# Side-chain swaps in a nanobody against a ribosomal-protein-alanine N-acetyltransferase

The target was a ribosomal-protein-alanine N-acetyltransferase from Bacillaceae.

Target sequence: MSYKFSVMTQKQAETIAFNWHYDDDYSFYDMEADEEDLKEFLDPIARGSSTYAVFNDDDLIGFFSINKVDDQTFDIGLGMRPDLTGKGKGLEFLEEGINFVKAT

Starting nanobody, numbered sequentially rather than by an antibody scheme: QVQLQESGGGLVQPGGSLRLSCAASGFTVSTYIMGWFRQAPGKEREFVAASILNDLLTNYADSVKGRFTISTDNAKNTVYLQMNSLNSGDTAVYYCAARPPLPVIRSLRGGYDYWGQGTQVTVSS

Folding the sequences together gives this model.
């Protein structure tokens, strides 16, 4: 299965930031749970062009970002839509995201 | 039952090298995010290095860049930290740590669920 990656739009960022909520034990994963992360995610300049919305058949299923700090250091961020977590697709999602970035 | 066991610490002179090992059981290191942290006496524990999915990507603290290398050996289910050009600021207890990569990653420097007991590294003048 192939996912589609596109540079995240502001509307997509707002959907993820305000509508994606994880179960009680994992609610610290909500974007709203950390004010600094939320600010960065919602600011189109800070978010830049290296944060991607991830789709399966036009369905927004997650996001992936990667920033190269230097030859040996990468920052990554990712999140799967809450209703899709725990269904055995997490490693595929991460591998596809890393492979996408390395191919571009 | 997840367990992490560090080894390879010891006493070393400035400019010397050591390789730390972290043997893992209860999970496969290639499917996790593996990290090294250290804590000097009287200081907070600090991040050293991380490896994502069998070294596909790495992340290093500024203080160790160019001197330390994280790596994995899948056959032994073990993660290494090669430490070169050691100085007195590297004296600390070094901890191996692990976390699953999902459902969310905010930072490779946090969110670790499993920790080893630590191994002492001492750089003496």
């Amino acid at each position: 299965m192939s996912y589609k990656f596109s540079v995240m739009t502001q509307k997509q960022a707002e959907t993820i930031a305000f509508n994606w909520h994880y179960d009680d034990d994992y609610s610290f994963y909500d974007m709203e749970a950390d004010e600094e992360d939320l600010k960065e995610f919602l600011d189109p300049i800070a978010r830049g062009s290296s944060t991607y919305a991830v789709f399966n058949d036009d369905d927004l299923i997650g996001f992936f970002s990667i920033n190269k700090v230097d030859d040996q250091t990468f920052d990554i961020g990712l999140g799967m839509r809450p209703d899709l977590t725990g269904k055995g697709k997490g490693l595929e999602f991460l591998e596809e995201g890393i492979n996408f970035v390395k191919a571009t | 039952q997840v367990q992490l066991q560090e080894s390879g610490g010891g006493l070393v002179q400035p400019g010397g090298s050591l390789r730390l090992s972290c043997a893992a059981s209860g999970f496969t290191v290639s499917t996790y995010i593996m990290g090294w942290f250290r804590q000097a006496p009287g200081k907070e524990r600090e991040f050293v290095a991380a490896s994502i999915l069998n070294d596909l990507l790495t992340n290093y603290a500024d203080s160790v860049k160019g001197r330390f290398t994280i790596s994995t050996d899948n056959a032994k289910n073990t993660v290494y930290l090669q430490m070169n050009s050691l100085n007195s600021g590297d004296t600390a207890v070094y901890y191996c740590a692990a976390r699953p990569p999902l459902p969310v990653i905010r930072s490779l420097r946090g969110g670790y669920d499993y920790w080893g007991q630590g191994t002492q590294v001492t750089v003496s003048s």

All structures and binding outcomes described here were computed, and none was measured.

## 1. P103A and V104A

The prediction for P103A with V104A was that binding fell sharply. In the starting nanobody's CDR3, Pro103 had rested on target Tyr29 and Thr85 and shared a backbone hydrogen bond with Met80, while Val104 had lain against target Tyr22 and Tyr29. The variant could not be placed reliably. Two alanines probably covered too little of this aromatic patch, and the starting design was retained.

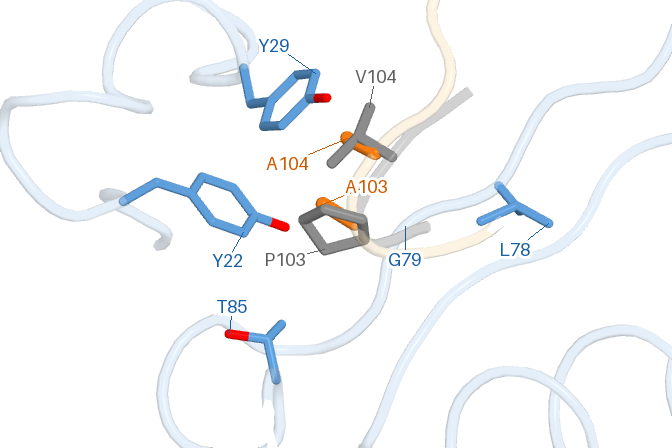
P103A and V104A laid onto the starting pose near target Tyr22, Tyr29 and Thr85, with old side chains gray, new ones orange and target residues blue. Here and below, any dashes link polar atoms that lie close in one sampled model; the text follows the consensus of the predictions, so the two can differ.

## 2. L102F and I105L

L102F with I105L, compared with the starting design, was predicted to preserve affinity. Binder Leu102 had only grazed target Tyr29 and Leu78, whereas phenylalanine leaned on Gly90. Binder Leu105 reproduced isoleucine's packing against target Ile76 and Leu78 and its backbone bond to Leu78, as might be expected of an equally large aliphatic residue. Neither swap was kept.

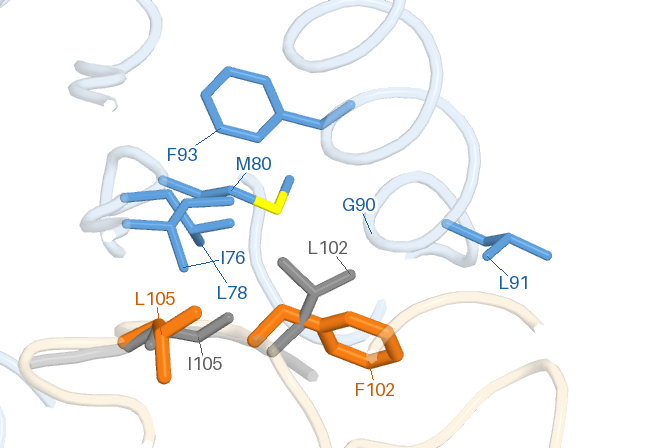
L102F and I105L near target Ile76, Leu78 and Gly90.

## 3. L102F

Here L102F alone kept predicted binding steady. The ring again reached target Gly90, but this contact apparently offered little over leucine's light touch, and the swap was set aside. The result also implied that I105L had been roughly neutral in the previous round.

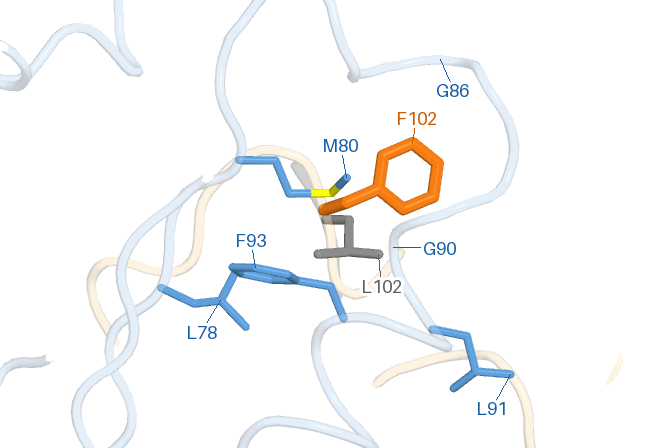
L102F near target Leu78, Met80 and Gly90.

## 4. L56Q

For L56Q, predicted binding went up, giving a new best design so far. In CDR2, Leu56 had contacted target Ile98 and Lys102, with a hydrogen bond from its backbone to the lysine. Glutamine retained only the Ile98 contact, and binder Leu57 lost touch with target Ile66. A polar amide may suit a site beside lysine, but the contacts did not explain the gain.

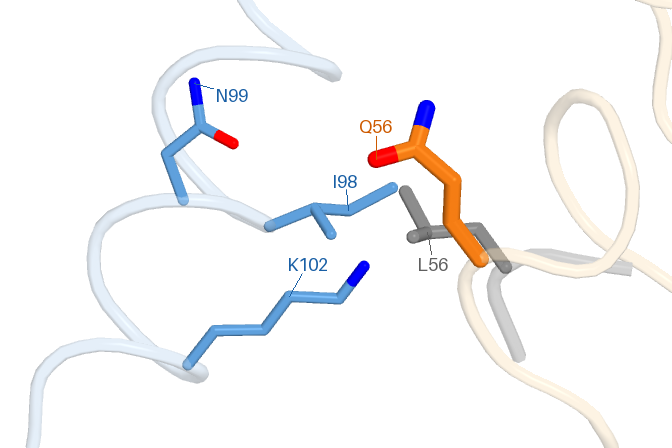
L56Q beside target Ile98, Asn99 and Lys102.

## 5. P103N and L108G

Relative to the L56Q design, P103N with L108G was predicted to reduce affinity greatly. Binder Pro103 had engaged target Met80 and Thr85, and binder Leu108 had covered target Ile76; no dependable pose emerged for their replacements. Removing a proline while adding a glycine may have left CDR3 too flexible. Both swaps were dropped.

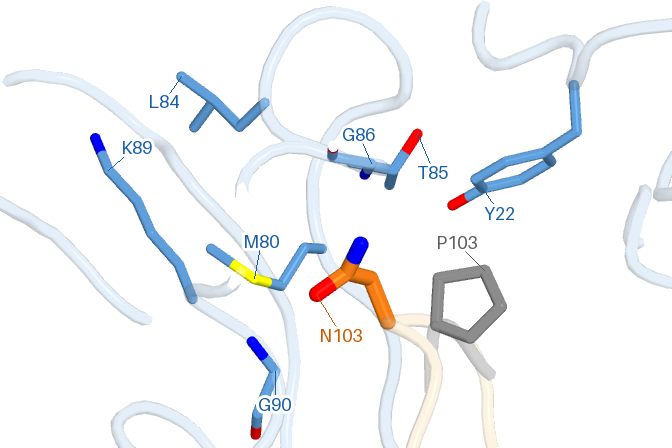
P103N near target Met80, Thr85 and Gly86.

## 6. L102Y and I105V

In this round L102Y with I105V left modelled binding about level, and neither was adopted. Binder Tyr102 settled on target Gly90, as phenylalanine had. The shorter Val105 gave up contact with target Leu94 but kept both its packing and its backbone bond at Leu78, which may have been the more important partner.

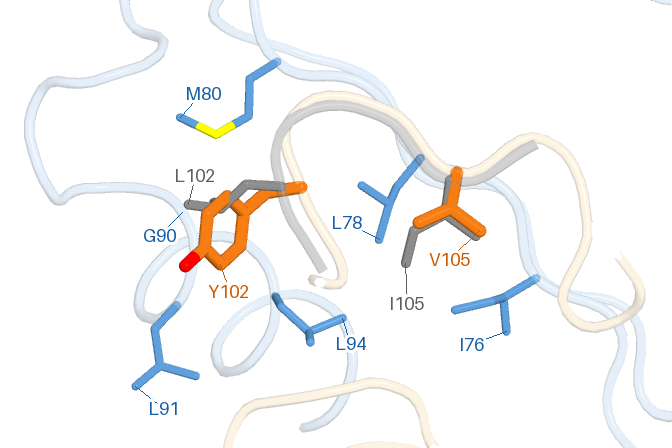
L102Y and I105V near target Leu78, Gly90 and Leu94.

## 7. L53Y

The prediction for L53Y was that binding stayed flat. Binder Leu53 had spanned Leu91, Leu94, Glu95 and Ile98 on a target helix, of which tyrosine reached only the last two. New contacts from binder Leu57, Leu102 and Pro103 to target Ile76, Met80 and Tyr22, respectively, may have compensated. Leucine was retained.

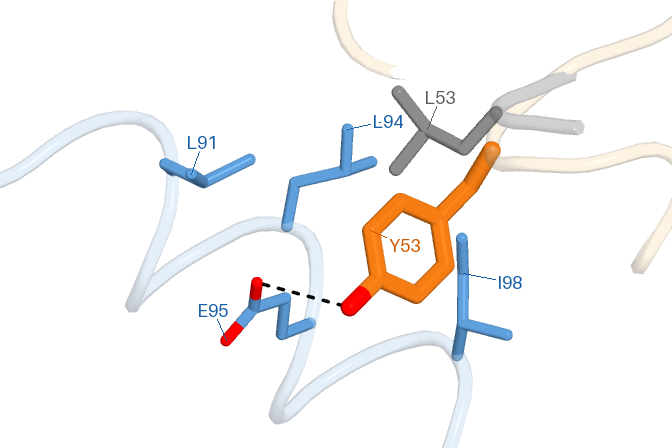
L53Y against target Leu91, Leu94, Glu95 and Ile98.

## 8. P103E and I105M

P103E with I105M, compared with the best design so far, was predicted to enhance affinity, and both were carried forward. Binder Glu103 preserved proline's contacts with target Met80 and Thr85, added packing on Met80, Lys89 and Gly90, and hydrogen-bonded to the backbone of Gly86, Lys87, Gly88 and Lys89. A run of backbone amides can cradle a carboxylate, which offered a plausible reason for the gain, although neither swap was tested alone.

Binder Met105 kept the backbone bond to target Leu78 and exchanged the Leu94 contact for Ile76. Elsewhere, binder Ile33 reached target Leu94, and binder Pro101 gained packing on target Gly90 and a backbone bond to Leu91, while binder Leu108 left target Ile76.

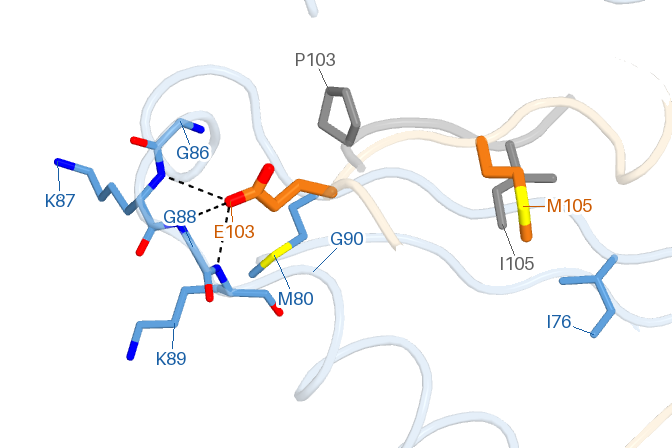
P103E and I105M with target Ile76, Met80 and Gly86 through Gly90.

## 9. P101I and V104H

Here P101I with V104H lowered predicted binding, and the pair was discarded. Binder Ile101 touched target Leu91 and Leu94 but lacked proline's Gly90 contact and backbone bond to Leu91. Binder His104 kept valine's partners and added a bond to the backbone of target Tyr29. Hydrogen bonds also formed at target Asp75 and Ile76, but binder Ile33, Ile52 and Leu53 each lost hydrophobic packing, which may have outweighed the polar gains.

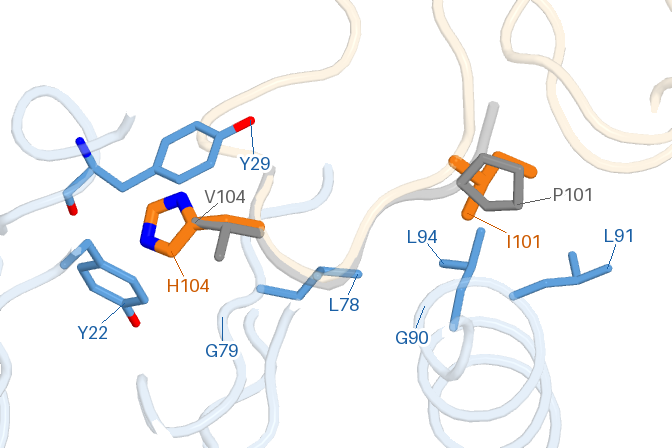
P101I and V104H near target Tyr22, Tyr29, Gly90 and Leu91.

## 10. Q56Y and R99Q

For Q56Y with R99Q, computed binding went down, and neither was kept. Binder Gln56 by now touched target Ile98 and hydrogen-bonded to Lys102; tyrosine engaged both and also bonded to Asn99. Binder position 99 made no lasting target contact with either side chain. Packing by binder Ile33, Ile52 and Leu53 again diminished, perhaps because the ring displaced CDR2 or because the arginine had supported the loops.

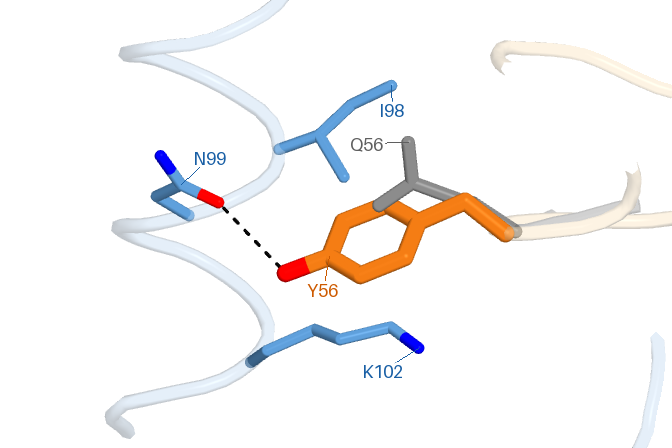
Q56Y beside target Ile98, Asn99 and Lys102.

## 11. L57V

Set against the best design so far, L57V was predicted to maintain affinity. Valine met the same target residues as leucine, namely Phe74, Ile76 and Ile98. This hydrophobic patch seemed to accept either aliphatic side chain, and leucine stayed.

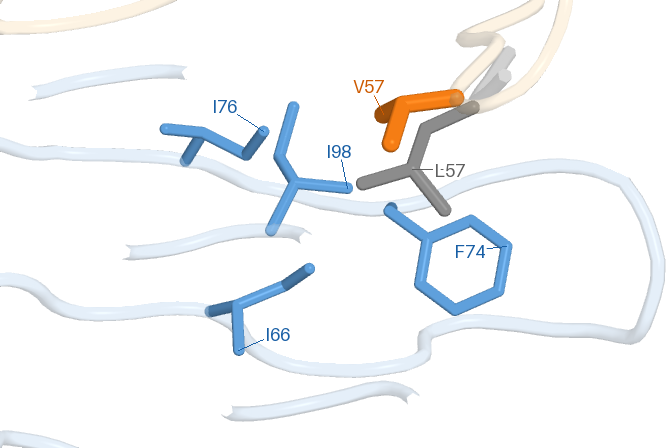
L57V among target Phe74, Ile76 and Ile98.

## 12. L102I

L102I held modelled binding steady and was not adopted. Both isomers merely brushed the target around Leu78 and Gly90, so moving the branch point probably mattered little. Binder Leu108 regained target Ile76 without evident benefit.

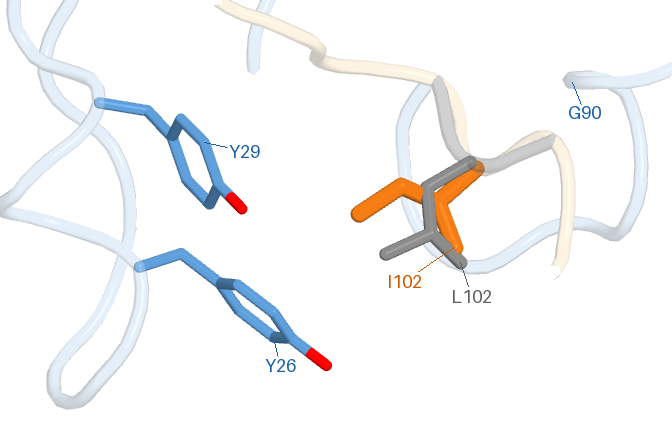
L102I near target Tyr26, Tyr29 and Gly90.

## 13. T58D and S107M

The prediction for T58D with S107M was a steep drop in binding, and both were rejected. Binder Thr58 had hydrogen-bonded to the backbone of target Gln72 and paired, backbone to backbone, with Phe74. Aspartate lost both bonds, and neighbouring CDR2 contacts rearranged. Binder Met107, like serine, made only glancing contact. A carboxylate may be poorly suited to the carbonyls of a strand edge near target Asp71, though its effect was not isolated.

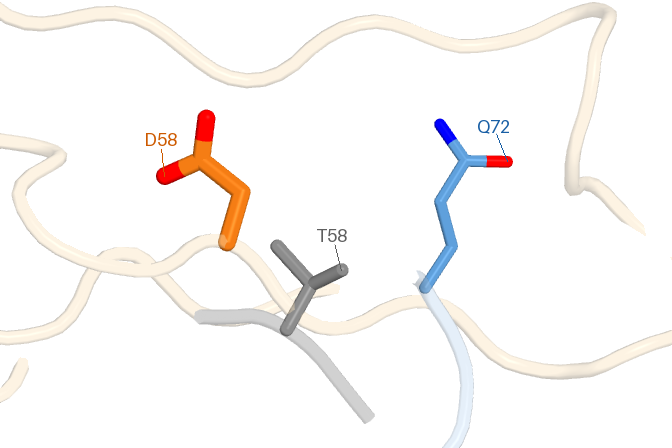
T58D beside target Gln72.

## 14. S107N

S107N was expected to match the affinity of the best design so far. Asparagine skimmed target Ile76 just as serine had, apparently finding no partner for its amide. Small shifts in the contacts of binder Val104 and Arg106 brought no net advantage, and serine remained.

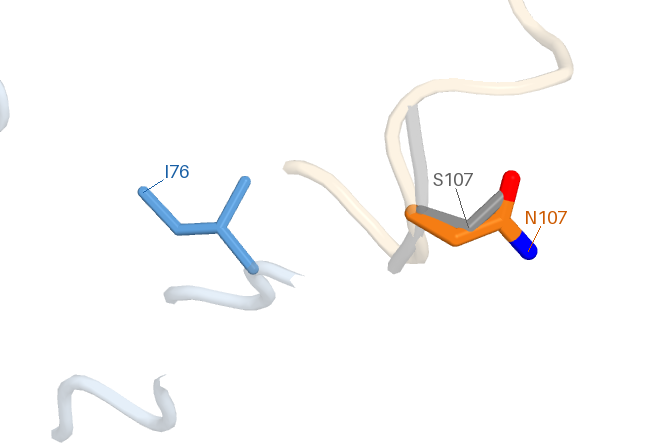
S107N beside target Ile76.

## 15. T58L and M105L

Here T58L with M105L left predicted binding essentially unchanged, and neither was retained. Binder Leu58 lost the bond to target Gln72 but, unlike aspartate, kept the backbone pairing with Phe74, suggesting that the pairing mattered more than threonine's hydroxyl. Binder Leu105 reproduced methionine's contacts with target Ile76 and Leu78.

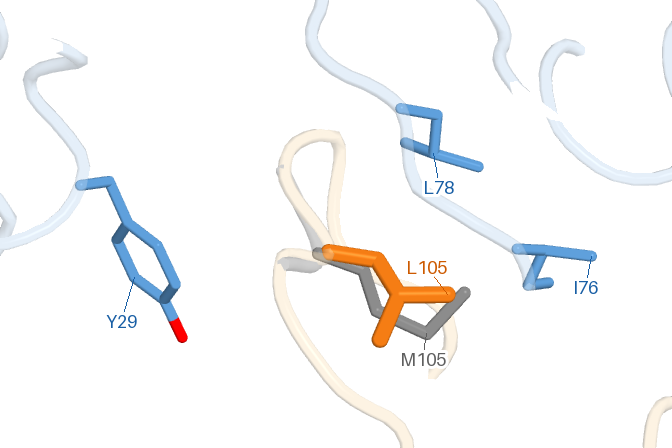
M105L near target Tyr29, Ile76 and Leu78.

## 16. I33L and S107R

For I33L with S107R, predicted binding was down, so the pair was dropped. In CDR1, Leu33 loosened isoleucine's contact with target Leu94. Binder Arg107, replacing a scarcely engaged serine, formed salt bridges with target Asp34 and Asp37. Such bridges often barely repay the cost of shedding water, and they may not have offset the weaker packing.

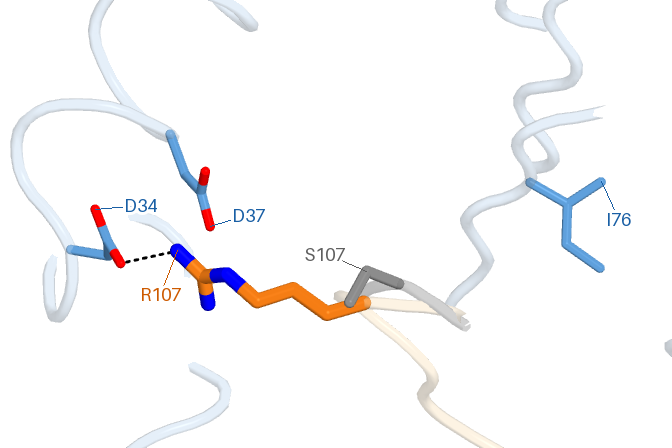
S107R with target Asp34, Asp37 and Ile76.

## 17. I52V and L102Y

I52V with L102Y, compared with the best design so far, was predicted to strengthen affinity, and both were carried forward. Binder Val52 stayed on target Leu94 and traded Ile76 for Ile98, while Tyr102 remained as peripheral as leucine. Target Asp75 lost its hydrogen bond to binder Asn59 but gained bonds to Ser107 and the Leu108 backbone, and binder Arg106 bonded to the backbone of target Phe28. The loops may have seated more favorably, but neither swap could be credited alone.

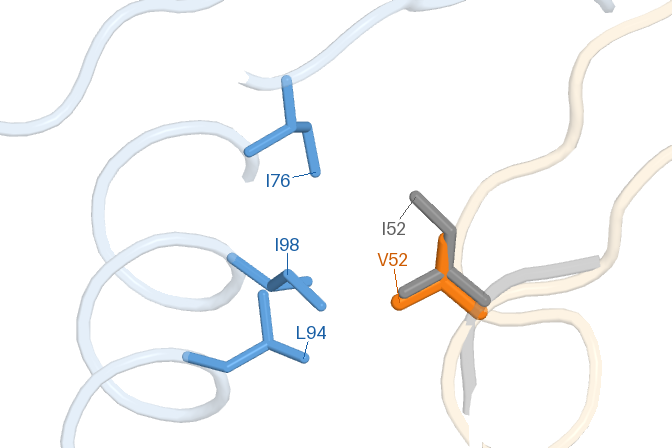
I52V among target Ile76, Leu94 and Ile98.

## 18. V104W and M105Q

In this round V104W with M105Q weakened modelled binding, and neither was kept. Binder Trp104 hydrogen-bonded to target Tyr22 and extended to Met31, Phe63 and Gly79, leaving Tyr26. Binder Gln105 kept methionine's contacts but set a polar amide against target Ile76 and Leu78. Binder Glu103 lost its bonds to target Gly86 and Lys87, suggesting that the pair had pulled the carboxylate partly out of its site.

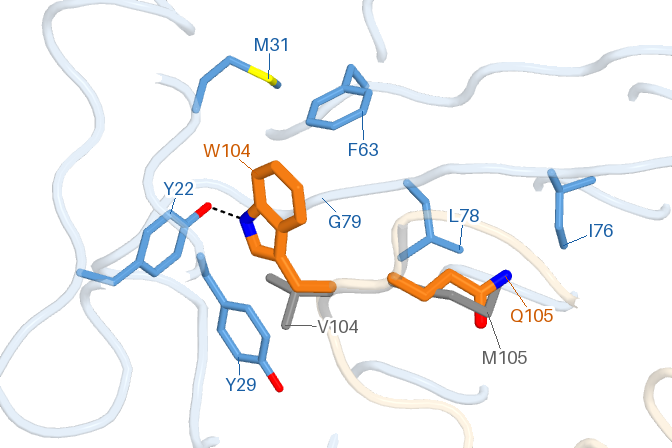
V104W and M105Q near target Tyr22, Tyr29, Phe63, Ile76 and Leu78.

## 19. T31S and N59F

The prediction for T31S with N59F was that binding declined, and both were discarded. Lacking threonine's methyl group, binder Ser31 hardly reached target Leu91. Binder Phe59 lay across target Thr73, Phe74 and Asp75 but could not replace asparagine's bond to the Phe74 backbone. Binder Thr58 also lost its bonds to target Gln72 and Phe74, and binder Tyr60 its packing on Gln72, so disruption along this strand was a likely cause.

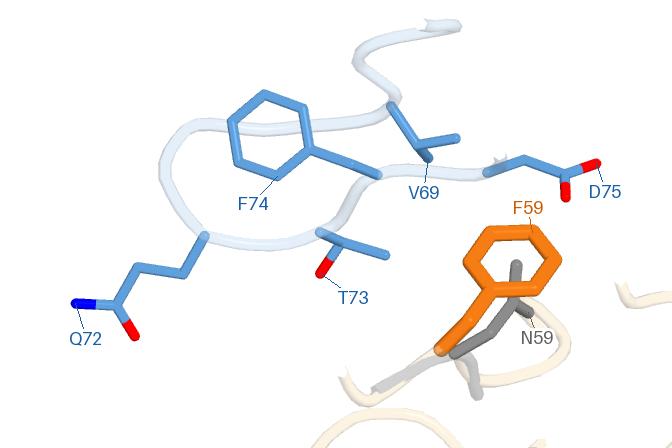
N59F along target Gln72, Thr73, Phe74 and Asp75.

## The final design and what the target favored

The best design overall came from round 17 and carried I52V, L56Q, L102Y, P103E and I105M. It was predicted to bind far better than the starting nanobody, with a confidently modelled interface.

Final sequence: QVQLQESGGGLVQPGGSLRLSCAASGFTVSTYIMGWFRQAPGKEREFVAASVLNDQLTNYADSVKGRFTISTDNAKNTVYLQMNSLNSGDTAVYYCAARPPYEVMRSLRGGYDYWGQGTQVTVSS

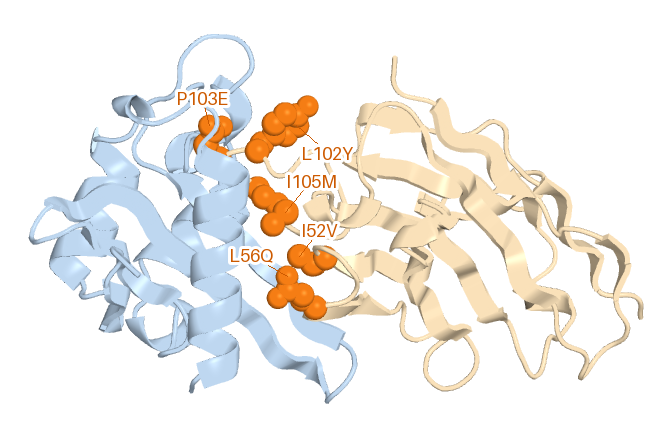
The final complex, with the target pale blue, the binder pale orange and the side chains that differ from the start as orange spheres.

In CDR3, the predictions favored Pro101 against target Leu91, Glu103 in the backbone cradle from target Gly86 to Lys89, and a compact valine at 104 among the target's tyrosines. Binder position 105 suited methionine or an aliphatic residue, with its backbone paired to target Leu78. Binder Arg106 and Ser107 supplied polar links to target Asp37 and Asp75, while position 102 tolerated varied bulky side chains.

In CDR1 and CDR2, they favored Thr31 and aliphatic residues at 33, 52, 53 and 57 over the target's Leu91, Leu94 and Ile98, although tyrosine was tolerated at 53. Glutamine at binder position 56 was the only improvement made by a single swap. Binder Thr58 and Asn59 held the target strand at Phe74, supported by framework Tyr60 and Lys65.

The predictions argued against trimming binder positions 103 and 104 together, loosening CDR3, or breaking the backbone pairing at 58, although each warning rested on paired swaps. Added rings, hydrogen bonds and salt bridges did not reliably improve predicted binding when existing packing or backbone bonds were lost in exchange.